# Designing a minibinder against Helicobacter mRNA interferase

The target is an mRNA interferase from Helicobacter.

Target sequence: MIAKKYTPDLGDVVSLDFIPSEETNTSEANPQEAKDIKPKQRLAVVLSPITYNKASGLCVCVPITSQIRDYPFEVPITLKTKMMILADQIKSVDFAQRNATPITKIHISKIYQIKKLLASLLGLQFALN

Starting binder: NAEEEAEAELKKAEEAVLEAVDQVLINGSSPESERKFTRAVKKVEELEKLIANGDPESEAFKEAKEELKGLKKILKELKAKLAQ

This is the structural model for those sequences.
């Protein structure tokens, strides 16, 4: 590989190829059609640090949606338009296979908000004695 | 140059603050959390001094000043959690 490889880092907004991996029995009958499907692009925020991502070839991320549902795990973000980070929809993805492309980087305050929601969700907020 | 220095100091402050965030969220009040918090405070103070002496019309300094506000808010919340 001659082109410089992008490695996602914590706080990056990336575009990812999202190919529905859920089979549809009808799609199974058309394997050539499945190969011709162009992947849709999805936006996500990278939550794992670059050292993990570089070593593993994976990144942990959460999706960004234009749908606003007043849902407790939504974190608002403005890109071109107002959108929502869905902090509870964590995924681990192979960023090279999904053709991760850097778009921008979110403010640290958004990273903090996401981490607080995840810590609460996962029961990580410990009190001493 | 000065803009590159501002961007580097902002990144150092952000990294230190996020390390403190992780320690506090995982372990609550602990010696490591206090140490990371103290280090983050020092890095944010260094950034603040750099911005105060920098070119206010520079895009890098404008960005750093805006990010500084967010860092200070996070540290205030961490301090409150450590005081529990």
């Amino acid at each position: 590989m001659i082109a410089k490889k992008y490695t996602p880092d914590l706080g990056d907004v990336v575009s990812l190829d999202f190919i529905p991996s859920e089979e549809t029995n009808t799609s199974e009958a058309n394997p050539q059609e499945a190969k011709d499907i162009k992947p849709k692009q999805r936006l996500a925020v990278v939550l794992s640090p670059i050292t993990y991502n570089k070593a593993s070839g994976l990144c942990v991320c959460v999706p960004i949606t234009s749908q606003i549902r007043d849902y407790p795990f939504e974190v608002p973000i403005t890109l071109k338009t107002k959108m929502m980070i869905l902090a509870d929809q964590i995924k681990s993805v192979d960023f090279a296979q999904r053709n991760a492309t850097p778009i921008t980087k979110i403010h640290i305050s958004k990273i903090y908000q996401i981490k607080k929601l995840l810590a609460s969700l996962l029961g990580l907020q410990f009190a001493l004695n | 140059n000065a803009e590159e220095e501002a961007e580097a100091e902002l990144k150092k402050a952000e990294e230190a603050v996020l390390e403190a965030v992780d320690q506090v969220l995982i372990n609550g009040s602990s010696p490591e959390s206090e140490r990371k918090f103290t280090r983050a405070v020092k890095k944010v103070e260094e950034l603040e001094k750099l911005i105060a002496n920098g070119d206010p019309e520079s895009e890098a300094f404008k960005e750093a000043k805006e990010e500084l506000k967010g860092l200070k808010k996070i540290l205030k919340e961490l301090k409150a959690k450590l005081a529990q």

All structures and outcomes described here are computed predictions, and none comes from an experiment.

## 1. What does K43N do to the starting binder?

Prediction: The modelled interface is essentially unchanged. Neither lysine nor asparagine at this helix 2 position makes steady contact with the target, which may be why losing the charge matters little. The starting binder remains the parent sequence, the best design so far.

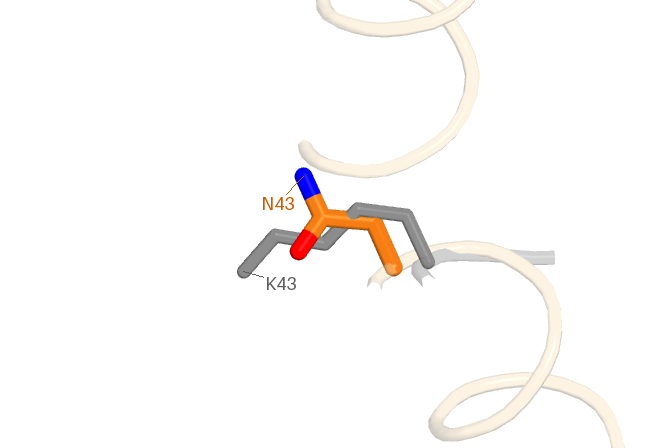
K43N, with the old side chain gray and the new one orange; target residues, blue in other close-ups, are too distant to appear. These views use one predicted model apiece and draw its polar contacts as dashes; the description keeps to bonds found in a majority of the models.

## 2. How does S29L fare?

Prediction: The modelled interface deteriorates sharply. In a binder loop, S29 only grazes target L128, and the leucine mutant cannot be placed confidently on the target. So faint a contact does not explain the loss; perhaps leucine favors a different loop shape.

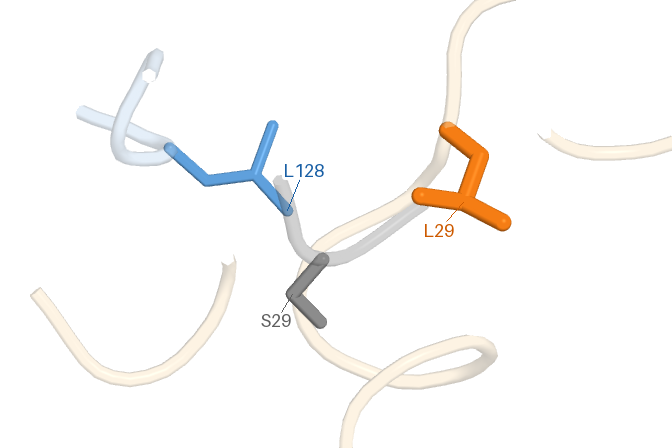
S29L, overlaid on the parent's pose, beside target L128.

## 3. What follows from V21K/L25E/L71F?

Prediction: The modelled interface deteriorates greatly, leaving no reliable pose. In the parent sequence, V21 on helix 1 meets target Y112, L25 lies against target K115, K116 and A119, and L71 on helix 3 meets target I108. Burying new charges or crowding in a ring could disrupt this packing, but the effects cannot be separated.

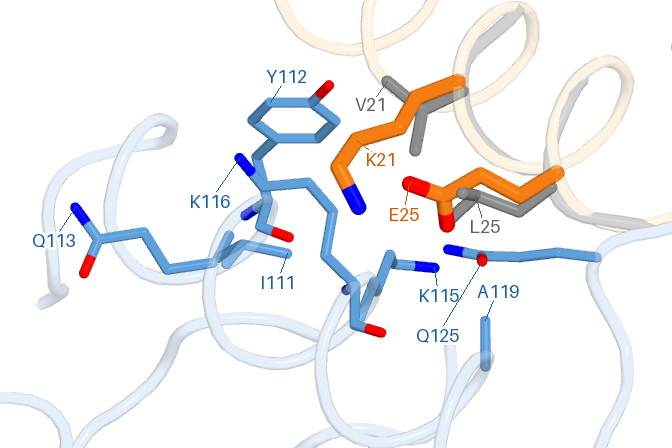
L25E and V21K, overlaid on the parent's pose, with target Y112, K115, K116 and A119 among the residues shown.

## 4. Does K81V make a difference?

Prediction: The modelled interface holds about level. K81 on binder helix 3 skims target Y112 and Q125, whereas valine rests against target L128. The new nonpolar contact brings no clear benefit, and the substitution is not kept.

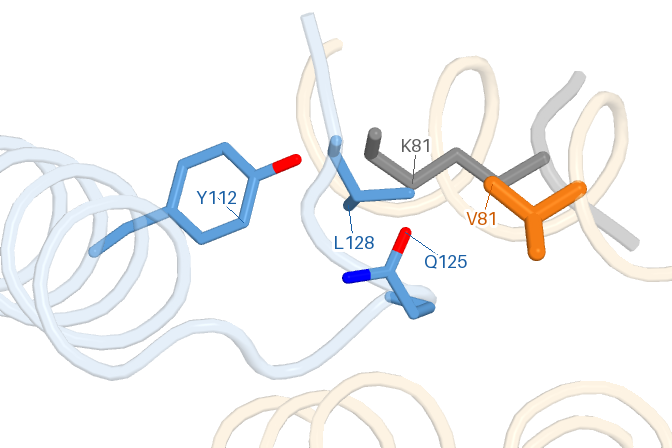
K81V with target Y112, Q125 and L128.

## 5. What happens with L18E?

Prediction: The modelled interface deteriorates markedly. On binder helix 1, leucine's packing against target I108 gives way to a salt bridge with target K115, and binder L25 loses target A119. The charge pair apparently cannot replace the nonpolar cover that leucine provides.

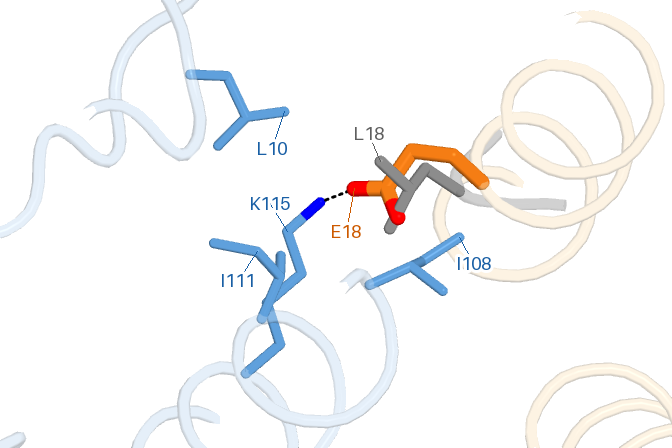
L18E with target L10, I108, I111 and K115.

## 6. How does L25M/I26L/E63D compare with the parent sequence?

Prediction: The modelled interface deteriorates. M25 keeps target K115 and K116 and trades target A119 for Y112 and F126. Its neighbor at position 26 loses a faint touch on target L124, while position 63 on helix 3 has no steady contact either way. Binder L18 gains target K115, but binder I74 leaves target I108, a loss that may outweigh the gains.

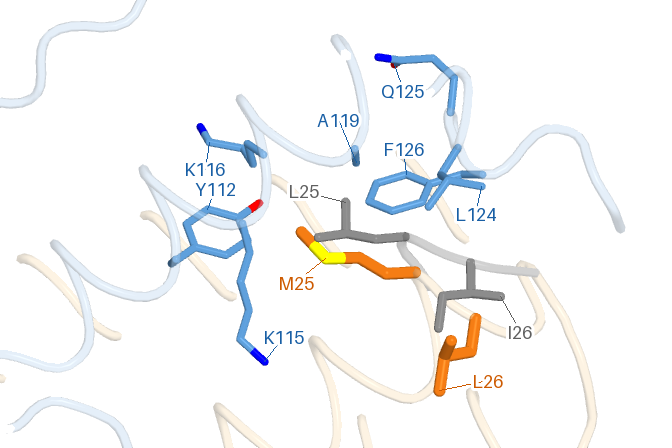
L25M and I26L with target residues including Y112, A119, L124 and F126.

## 7. What is the effect of A8K/I26D/L78I?

Prediction: The modelled interface deteriorates severely, and the mutant has no dependable placement. In the parent sequence, A8 on helix 1 has no steady partner, I26 brushes target L124, and L78 on helix 3 brushes target Y112. These contacts explain little, though aspartate may suit neither a helix nor a nonpolar neighborhood.

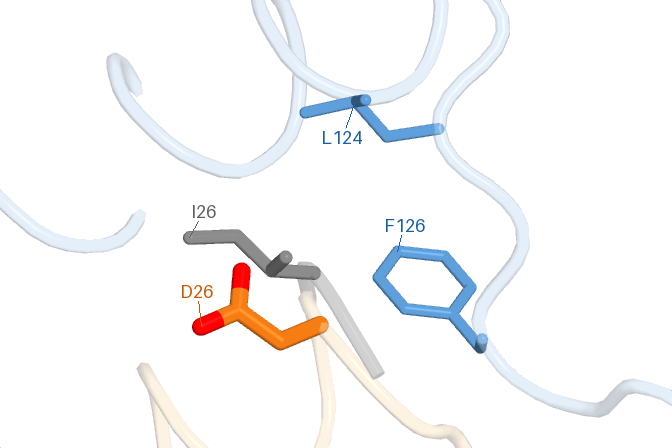
I26D with target L124 and F126.

## 8. What follows from E15Y/L25F/S29P?

Prediction: The modelled interface improves, and this mutant becomes the parent sequence. Where E15 on helix 1 has no steady partner, tyrosine lies against target D9, L10 and P49 and hydrogen-bonds to target D9 and the I50 backbone. F25 keeps leucine's partners and adds target Y112 and A127, while P29 settles against target F126.

Elsewhere, binder K11 forms a salt bridge with target D9, binder L18 gains target L10 and K115, and binder V17 loses target I108. The rings plausibly anchor helix 1 over a wider surface, but no substitution can take sole credit.

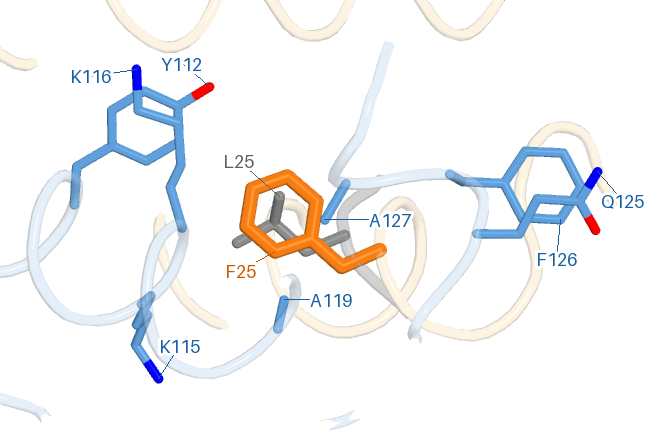
L25F with target residues including Y112, K115, K116, A119 and A127.

## 9. Does V44A make a difference?

Prediction: The modelled interface improves, so V44A is carried forward. Neither valine nor alanine at this helix 2 position touches the target steadily, so the contacts offer no explanation. Alanine's stronger preference for helices may support the binder's fold.

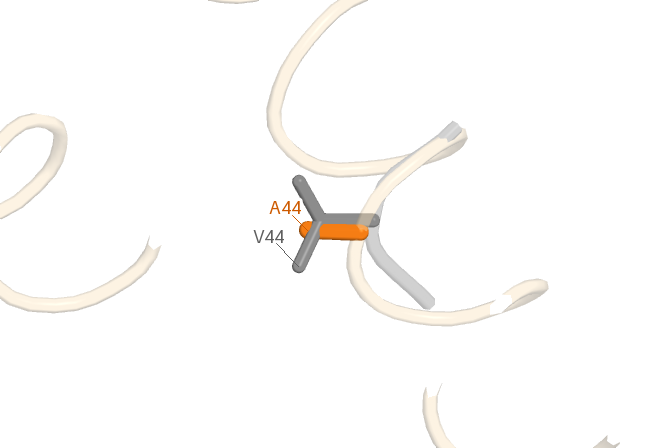
V44A, with no target residue near enough to show.

## 10. How does Y15K fare?

Prediction: The modelled interface deteriorates sharply. Lysine retains none of tyrosine's contacts with target D9, L10, P49 and I50. Binder K11 also loses target D9 and binder L18 loses target L10, although binder V17 regains target I108. A flexible positive chain seems a poor stand-in for a ring that both packs and hydrogen-bonds.

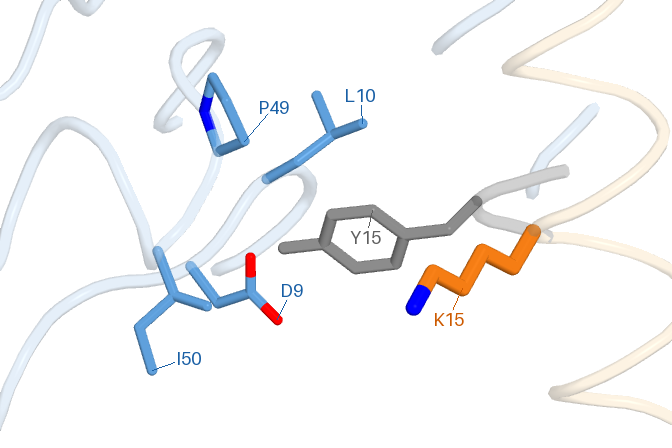
Y15K with target D9, L10, P49 and I50.

## 11. What does I74M do?

Prediction: The modelled interface deteriorates greatly. On binder helix 3, methionine still meets target I108 and Y112, yet binder K11 loses its salt bridge to target D9, and binder Y15 loses target P49 and the I50 backbone. Isoleucine's compact, branched shape may seat the binder so that helix 1 can reach these partners.

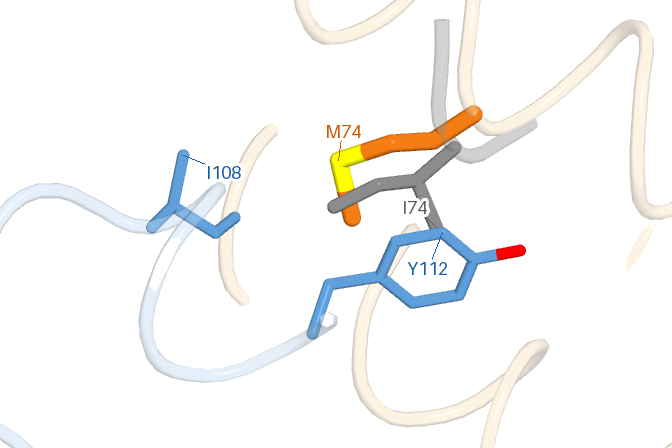
I74M with target I108 and Y112.

## 12. What happens with K11L/V24T/F25V?

Prediction: The modelled interface deteriorates severely, and no trustworthy pose emerges. These helix 1 substitutions remove the charge paired with target D9, add a hydroxyl where V24 grazes target F126, and take away the ring spanning target Y112, K115, K116, A119 and A127. Any of them could contribute.

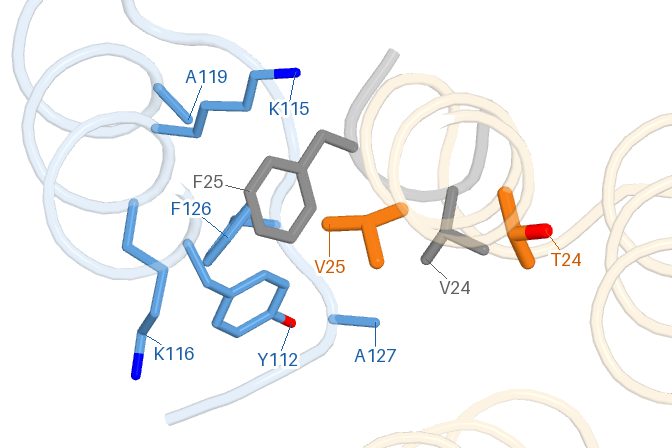
F25V and V24T with target Y112, K115, K116, A119, F126 and A127.

## 13. What is the effect of E67D/G70K/Q84R?

Prediction: The modelled interface deteriorates markedly. On binder helix 3, the shorter D67 keeps target H107 but loses the hydrogen bond to the target I108 backbone. K70 leans on target H107, where glycine only skims I108, and the binder's last residue loses a faint contact with target N129.

Binder Y15 loses target P49 and I50, and binder L18 loses target L10, while binder V17 regains target I108. Shorter reach at 67 or added bulk at 70 may shift the whole binder.

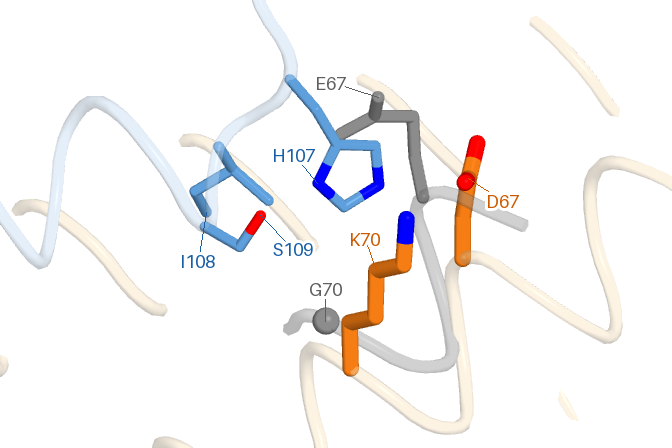
E67D and G70K with target H107, I108 and S109.

## 14. How does Y15E compare with the parent sequence?

Prediction: With the original glutamate restored, the modelled interface deteriorates greatly. Position 15 lets go of target D9, L10, P49 and I50, and binder K11 and L18 lose target D9 and L10, respectively. Since either charge fares badly here, the missing tyrosine is a likelier cause than repulsion alone.

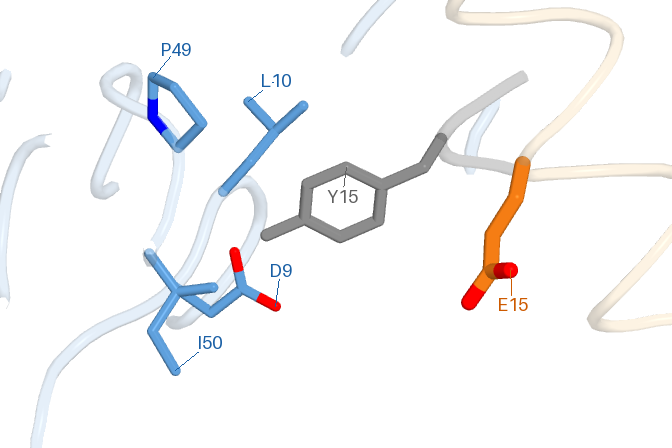
Y15E with target D9, L10, P49 and I50.

## 15. What does K11E/F25I/Q84R do?

Prediction: The modelled interface deteriorates steeply. Reversing the charge at 11 removes the salt bridge to target D9. I25 keeps target K115 and A119 but exchanges Y112, K116 and A127 for L124 and F126, and R84 finds no steady partner. Binder Y15 loses target P49 and I50, and binder L18 loses target L10. Both the reversed charge and the missing ring are plausible causes.

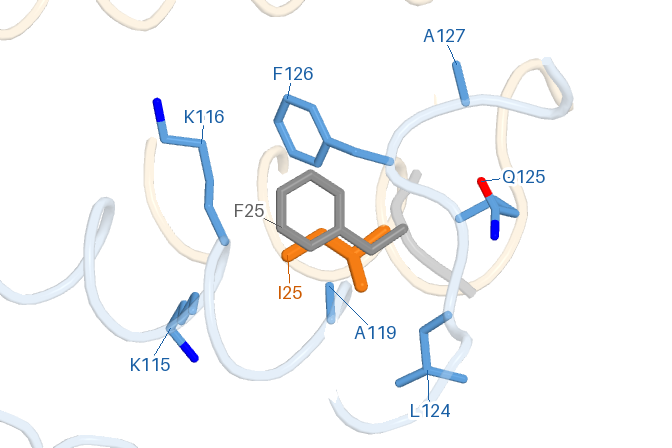
F25I with target residues including K115, K116, A119, L124, F126 and A127.

## 16. How does E14K fare?

Prediction: The modelled interface improves, and E14K is kept. Like glutamate, lysine at this helix 1 position rests on target I108. Binder E66 gains a backbone hydrogen bond to target H107, binder E67 now packs against target I108, and binder K11 no longer sits near the like charge of target K105. The benefit may come from this subtle reseating.

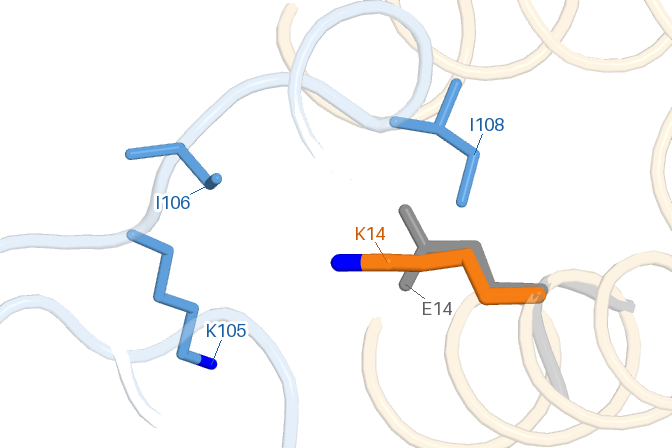
E14K with target K105, I106 and I108.

## What this target wants from a binder

The best design carries E14K/E15Y/L25F/S29P/V44A. Its modelled interface is confidently predicted and greatly improved over the start.

Final binder: NAEEEAEAELKKAKYAVLEAVDQVFINGPSPESERKFTRAVKKAEELEKLIANGDPESEAFKEAKEELKGLKKILKELKAKLAQ

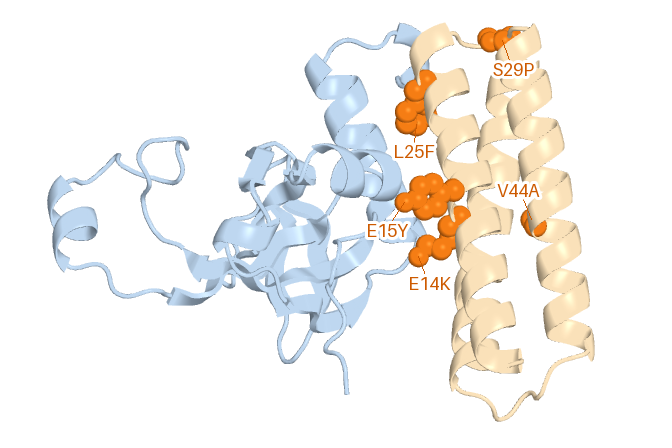
The final complex, with the target pale blue, the binder pale orange and side chains that differ from the start as orange spheres.

The predictions favor a nonpolar center, with binder L18, V21, L71 and I74 covering target I108 and Y112. Around it, binder K11, D22 and E77 pair with the opposite charges of target D9, K115 and K116, and binder E67 is long enough to reach the target I108 backbone. Binder positions 22 and 77 are untested.

Along helix 1, they favor tyrosine at 15 for packing and hydrogen bonding at target D9, P49 and I50, and lysine at 14. Alanine at 44 helps without steady target contact. Phenylalanine at 25 and proline at 29 extend the packing toward target A127 and F126, though their support comes only from combined substitutions.

The predictions argue against lysine or glutamate at binder position 15, glutamate at 18, leucine at 29 and methionine at 74. Less directly, they discourage giving up the positive charge at 11 or the ring at 25.